# Fitting a nanobody to a DUF177 domain-containing protein

Our target is a DUF177 domain-containing protein: MKIPFSKINTKEYPFKLNLENIIFEGNLVKINPKLVKINAIMQGFIYRPCDSCGTELELEIKENLELFASDGIFKDEANELSNTIEFFDGHIDLIEVAISELEAYLSDYFYCINCNN

Our starting binder is a nanobody: QVQLVESGGALVQPGGSLRLSCAASGFTFRLYDMRWYRQAPGKEREWVAAIYALGGGPTYEDSVKGRFTISRDDARNTVYLQMNSLKPEDTAVYYCAAHLGLKPSDPRRVDDNDHWGQGTQVTVSS

Modelled complex:
Amino acid sequence: MKIPFSKINTKEYPFKLNLENIIFEGNLVKINPKLVKINAIMQGFIYRPCDSCGTELELEIKENLELFASDGIFKDEANELSNTIEFFDGHIDLIEVAISELEAYLSDYFYCINCNN
Amino acid sequence: QVQLVESGGALVQPGGSLRLSCAASGFTFRLYDMRWYRQAPGKEREWVAAIYALGGGPTYEDSVKGRFTISRDDARNTVYLQMNSLKPEDTAVYYCAAHLGLKPSDPRRVDDNDHWGQGTQVTVSS
């Protein structure tokens, strides 16, 4: 799901994306000529192995997200807007946004009840 | 348009090492679990190793654990199998497979995979 930067203005632009058992939904709002703010929720279930024994885990995700899409190179001179994703084809790729946030969520270790930490 | 192309199969001596590669195209690689299977002559295709989408850690069949290492490079759409301390019983055609991630996964089921490569021959013999 790609949305042109040119379609996004100061009014909220709603979106909903289904990635298997994950719903990624929220609003896009233009905040300056190069930046769009994404206010969203990501919720559902993710399946991955226990980091100790490999048993399949069902992980519930329920995250409120605030991040930014940049039309081209983004310079964060003072504010450290660490959740900024740059796009270079004039479109916001919401699948790429969702993947990036899932990667951040899954950057930790997860263990089954038998391997409990 | 989906392609999985294995490479790196060779004849090696017992105790030797080999690195297999599988180059993927035609799908969003980062969203897929990647898996290696092997099939020895006269045997059924069996699961060897898996590495999960989005940083999910590797899992291994018991007989290769500690000897084989699966890894992936999402920037190059490539999955690898580093095989060390090779034994004659590791002789097989090795297949790369892909399974759409984020959903329940059973790599021990051969029919759980969405895409397959053509295989690469590994022979361990003196």

The site combines a helix, carrying target I95, E96, I99, L102, E103 and L106, with strands carrying I46 through P49 and E56. Target E20 sits in a loop. The binder's CDR1 loop meets the helix, CDR2 spans helix and strand, and CDR3 reaches the strands and E20.

Numbering is sequential along each chain, with no antibody scheme. All the structures and binding effects we discuss are computed, not measured.

## CDR3 and CDR1, on either side of the site

We begin with L100P/G101R in CDR3, where L100 rests against target E20 and G101 only grazes it. This mutant is predicted to engage the target less strongly than the starting design, which remains the current lead. R101 hydrogen-bonds to the backbone of target Y47, but P100 has no lasting contact and binder G55 loses its bond to target R48. Those losses may outweigh the gains.

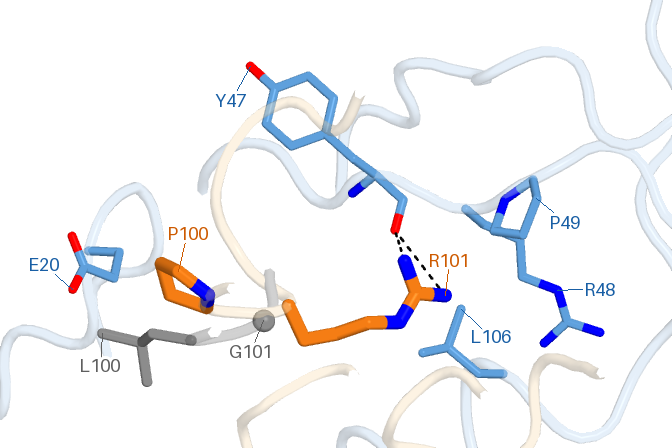
L100P/G101R near target E20, Y47 and R48, with old side chains gray, new ones orange and target residues blue. Throughout, dashed lines are the polar contacts of just the one model drawn; only those that persist from model to model count as bonds in the text.

Let's talk about T28G in CDR1, where threonine brushes target I99. It hurts predicted binding. Glycine makes no stable contact, and its flexibility may loosen the loop.

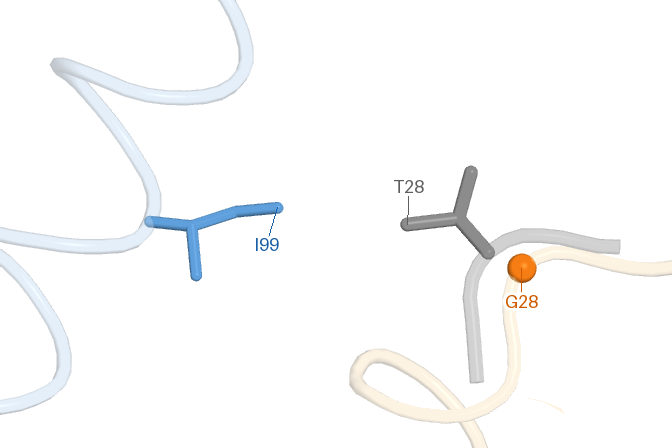
T28G beside target I99.

P104F replaces a CDR3 proline lying against target Y47. Bottom line: far poorer computed binding. No reliable bound structure emerges, so contacts cannot tell us why.

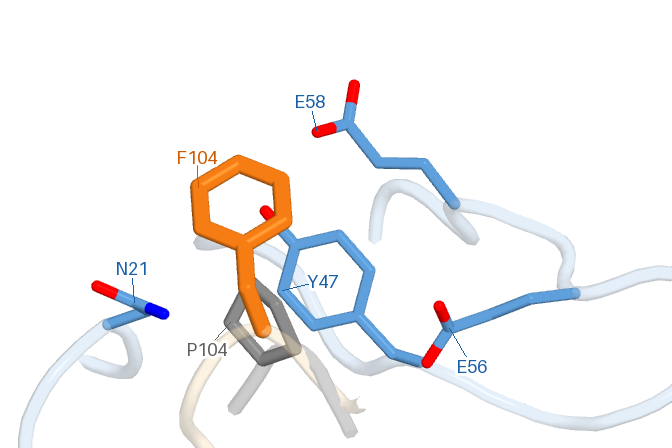
P104F near target N21, Y47, E56 and E58.

G57D/K103M changes a CDR2 glycine skimming target P49 and D51, and a CDR3 lysine skimming target E20, N21 and Y47. Carrying both, the binder is predicted to be weaker than the current lead. M103 packs against target E20 and N21, but D57 sits near target D51. Repulsion between the acids is plausible, though neither replacement is tested alone.

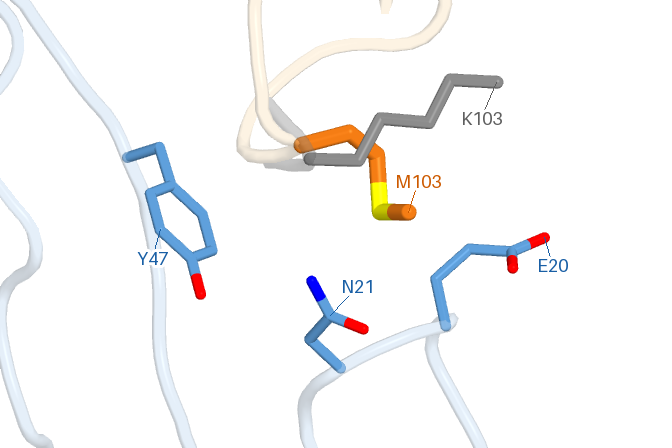
K103M near target E20, N21 and Y47.

L100H replaces the leucine resting on target E20. Following this replacement, the binder is expected to bind more strongly, and it becomes the current lead. Histidine keeps that contact, binder L102 reaches target L19, and the backbones of binder A53 and L54 take over from G55 in bonding to target R48. The benefit may therefore be indirect.

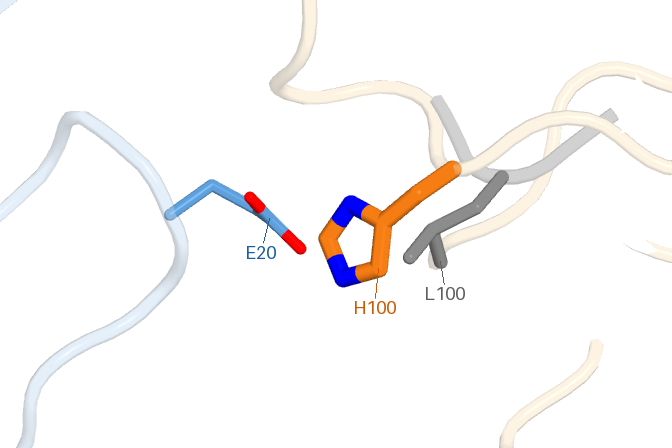
L100H beside target E20.

With H100 in place, we see P104F again, replacing the proline on target Y47. This mutant is modelled as engaging the target less strongly than the current lead. Phenylalanine touches both target Y47 and E56, so the contacts leave the drop unexplained.

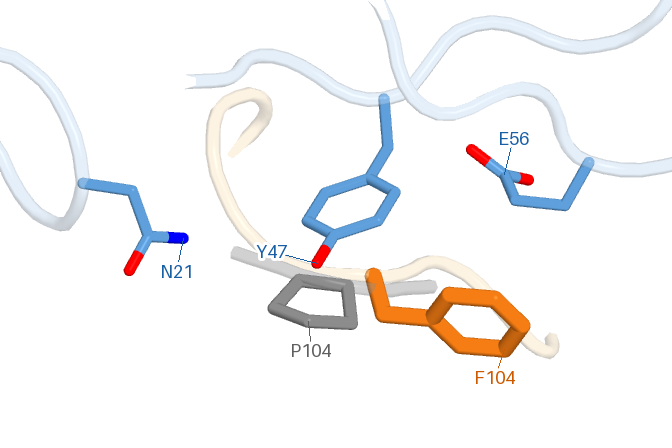
P104F near target N21, Y47 and E56.

Let's talk about L31Y/P104M, whose original residues lean on target I99 and Y47 respectively. It badly hurts predicted binding. Both contacts survive, and Y31 adds target I95 and a hydrogen bond to E96. However, binder R30 leaves target I99, and binder L54 loses target R48 and L102. The larger residues may displace neighbouring parts of the interface.

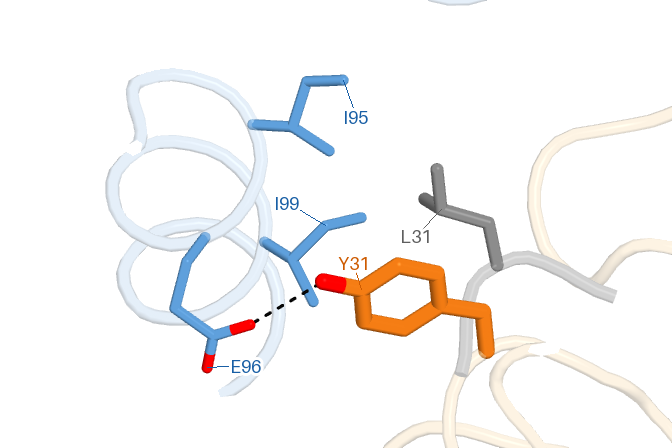
L31Y near target I95, E96 and I99.

## Around the target's strands and E20

In Y52L/S105H, the CDR2 tyrosine starts on target P49, and the CDR3 serine bonds through its backbone to target E56. Bottom line: improved predicted binding, and both replacements join the current lead. L52 contacts target R48 and P49. H105 keeps the backbone bond, adds a side-chain hydrogen bond to target E56, and nestles against E56 and Y47. That fuller fit could explain the gain, but the credit belongs to the pair.

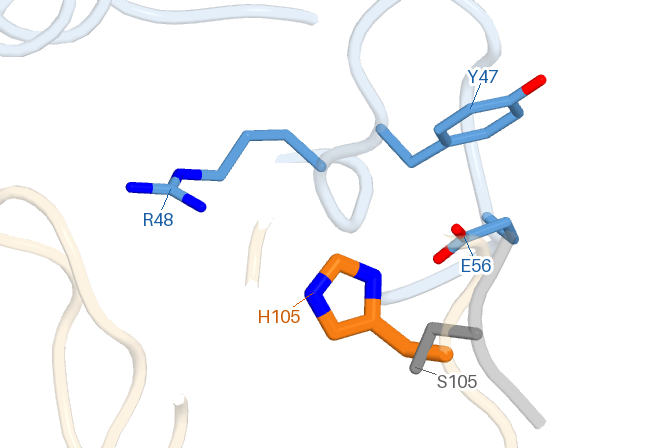
S105H near target Y47, R48 and E56.

G55T changes a CDR2 glycine that now hardly reaches target R48. Carrying it, the binder is expected to be about as strong as the current lead, which keeps G55. Threonine meets target E103, apparently to little net effect.

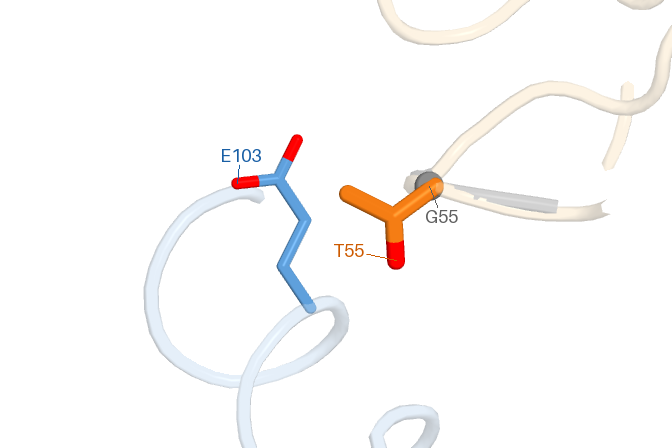
G55T beside target E103.

H100R/K103L changes two residues that now lie against target E20. Following these replacements, the binder is predicted to bind more weakly. R100 forms a salt bridge with E20 and L103 still touches it, but binder L102 loses the target's own L102. Exposed salt bridges compete with water, so this one may not repay the lost packing.

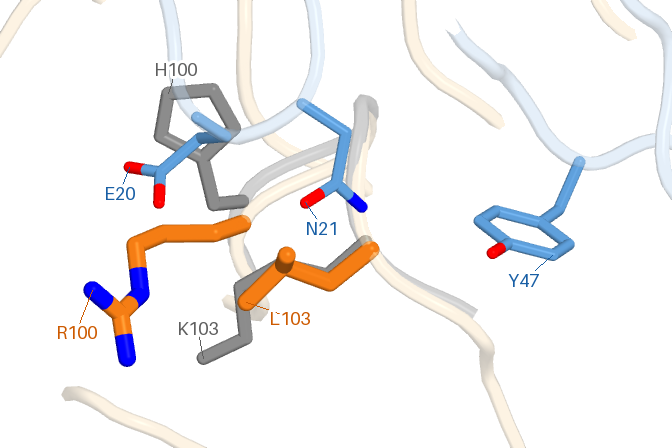
H100R/K103L near target E20, N21 and Y47.

## The target's helix and its neighbours

T28Y/R30S takes us to CDR1. T28 lightly brushes target I95 and I99, while R30 rests on I99 and forms a salt bridge with target E103. This mutant is predicted to engage the target more strongly, and it becomes the current lead. Y28 spreads across target D93, I95, E96 and I99 and hydrogen-bonds to D93. S30 keeps the I99 contact without the salt bridge. Broad aromatic packing may more than compensate, although the two effects are not separated.

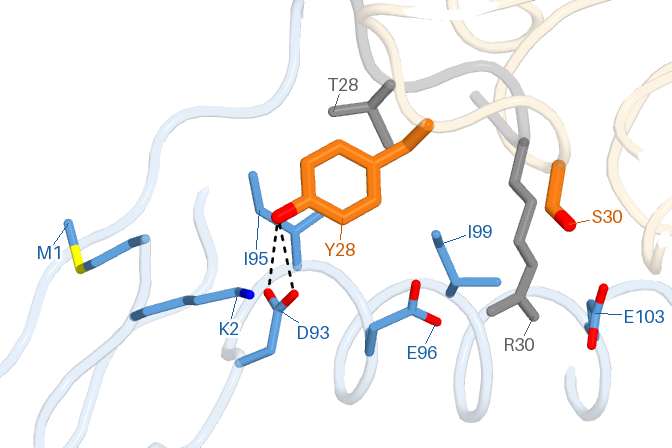
T28Y/R30S near target D93, I95, E96, I99 and E103.

Let's talk about L52V, which shortens the leucine on target P49. It leaves predicted binding about unchanged, so L52 stays. Valine touches target R48 and P49, binder H105 gains P49, and binder L102 loses target I46. These shifts may cancel.

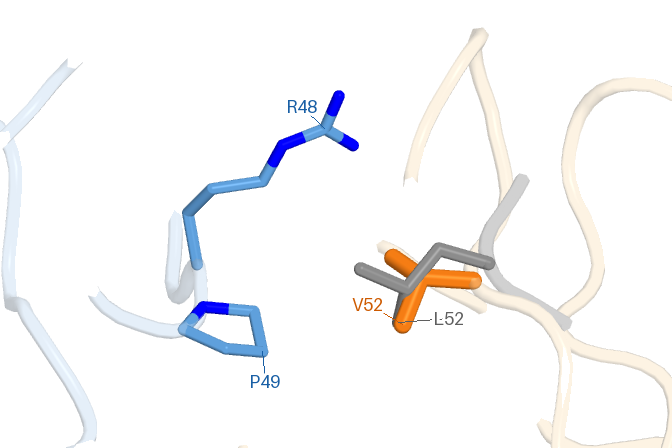
L52V near target R48 and P49.

L54T replaces a CDR2 leucine seated against target I99, L102, E103 and L106, with its backbone bonded to target R48. Bottom line: far poorer modelled binding. Threonine retains only L106, binder A53 also loses its R48 bond, and CDR1 loses some helix packing. A short, polar side chain probably cannot fill this largely hydrophobic patch.

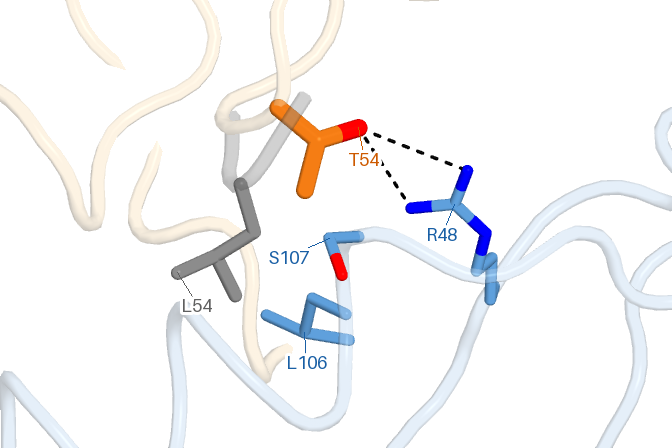
L54T near target R48, L106 and S107, with the old binder laid onto the new pose.

Y28D/H100R replaces the tyrosine covering target D93 and the helix, and the histidine on target E20. Carrying both, the binder is predicted to be far weaker than the current lead. Its placement is too uncertain to read contacts from. An aspartate near acidic target D93 and E96 could be repelled, but that is conjecture.

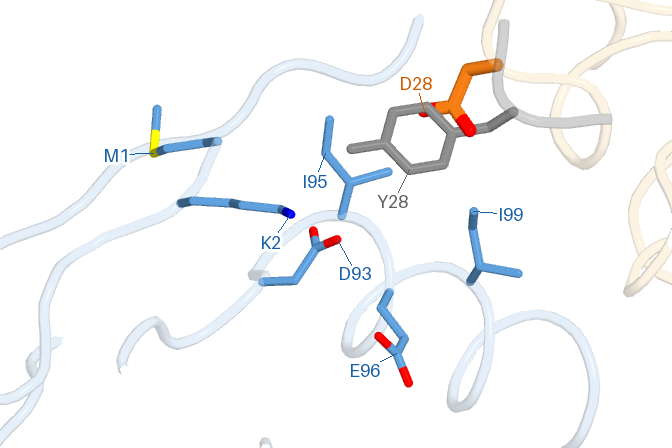
Y28D near target D93, I95, E96 and I99.

G56L adds a side chain where CDR2 just grazes target R48. Following this replacement, the binder is expected to bind about as strongly as before, and G56 stays. Leucine reaches target R48 and L106, but binder A53 and L54 lose their R48 bonds, and binder L102 leaves target I46. It looks like an even trade.

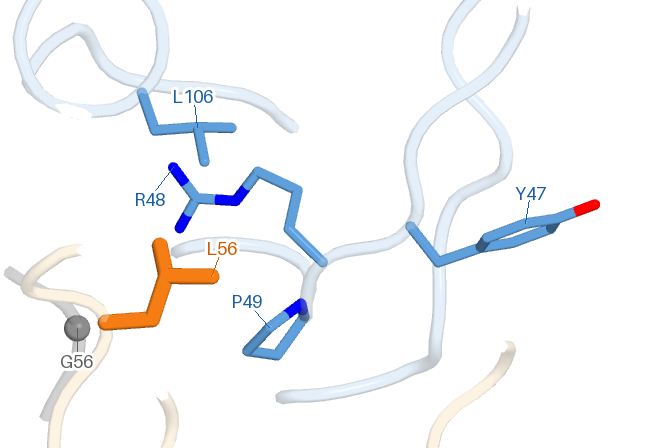
G56L near target Y47, R48, P49 and L106.

Y28R/L52F changes the tyrosine on target D93 and the helix, and the leucine on target P49. This mutant is computed to engage the target far less strongly than the current lead. R28 makes a salt bridge with target D93 and keeps I95, but gives up E96 and I99. F52 stays on P49, while binder H105 loses its packing and side-chain bond with target E56. The new charge pair seemingly cannot offset losses on both sides.

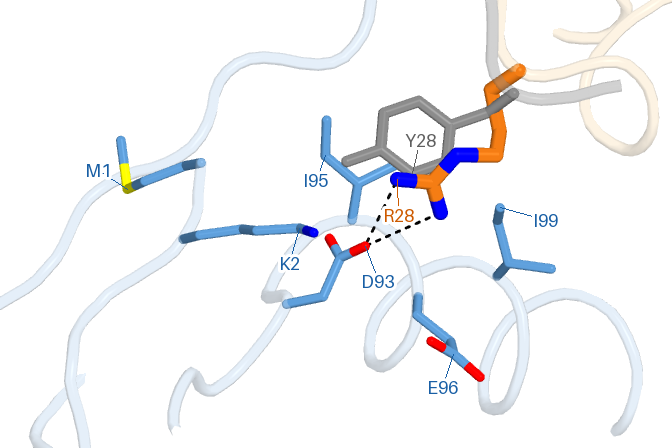
Y28R near target D93, I95, E96 and I99.

Let's talk about L54W, which enlarges the leucine lying between the target's helix and R48. It hurts predicted binding. Tryptophan keeps target L102, E103 and L106, but loses I99 and the backbone bond to R48. Binder S30 also leaves I99, suggesting that the ring is too bulky to seat well.

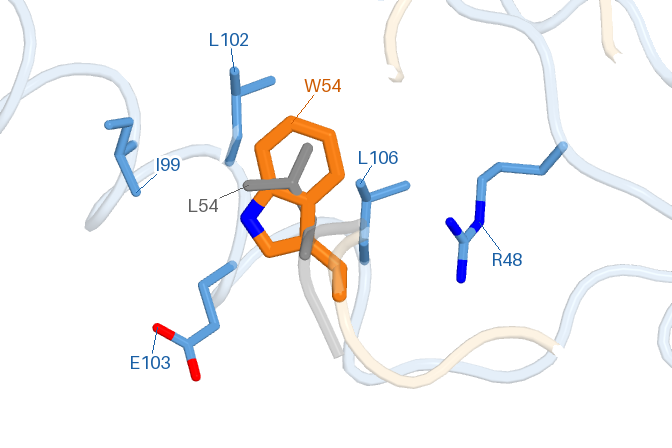
L54W near target R48, I99, L102, E103 and L106.

## CDR3 along target Y47

P104F returns on the current lead, where proline still rests on target Y47. Bottom line: improved predicted binding, and the replacement is kept. Phenylalanine contacts target Y47 and E56, binder L102 gains a backbone-to-backbone hydrogen bond with Y47, and binder H105 reaches target P49. The ring had the same partners when it lowered predicted binding, so its value appears to depend on the replacements adopted since. Neighbouring H105 is a plausible contributor, though no mutant isolates it.

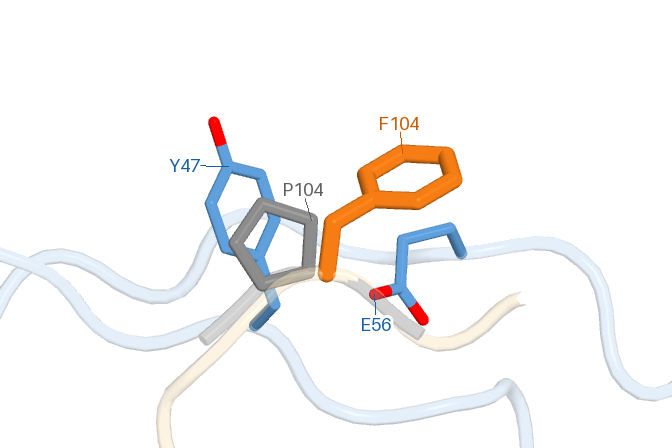
P104F near target Y47 and E56.

## The whole interface

The best design carries T28Y/R30S/Y52L/L100H/P104F/S105H. Its interface is modelled with confidence, and it is predicted to bind far better than the starting nanobody.

Here is its sequence: QVQLVESGGALVQPGGSLRLSCAASGFYFSLYDMRWYRQAPGKEREWVAAILALGGGPTYEDSVKGRFTISRDDARNTVYLQMNSLKPEDTAVYYCAAHHGLKFHDPRRVDDNDHWGQGTQVTVSS

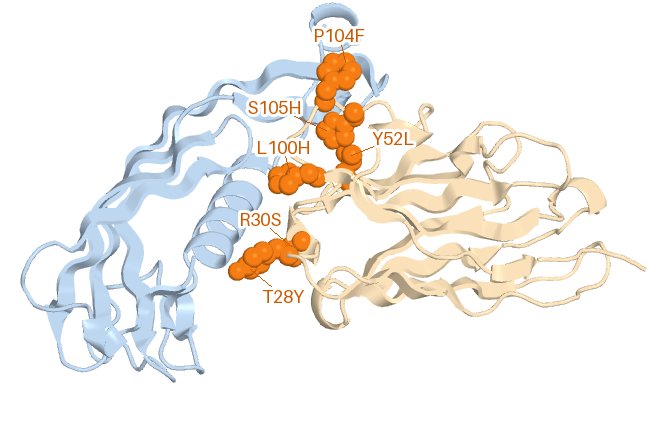
The final complex, with the target pale blue, the binder pale orange and side chains that differ from the start as orange spheres.

So what does this target want? Along its helix, the predictions favor broad, well-fitted packing: tyrosine at binder position 28, alongside S30 and L31, and leucine at 54, where threonine seems too small and tryptophan too large. Binder position 52 accepts leucine or valine against target P49, while the CDR2 backbone bonds to target R48.

In CDR3, they favor H100 against target E20, L102 against target L19 and I46, and F104 with H105 over target Y47 and E56. Phenylalanine is favored only with the other adopted replacements present, so a rejected replacement can deserve another look once its surroundings change.

The predictions argue against stripping the side chain from binder position 28 and, less certainly, against adding acids near target D51 or D93. They also favor preserving packing over adding salt bridges, since the mutants that gained a bridge but lost packing fell behind.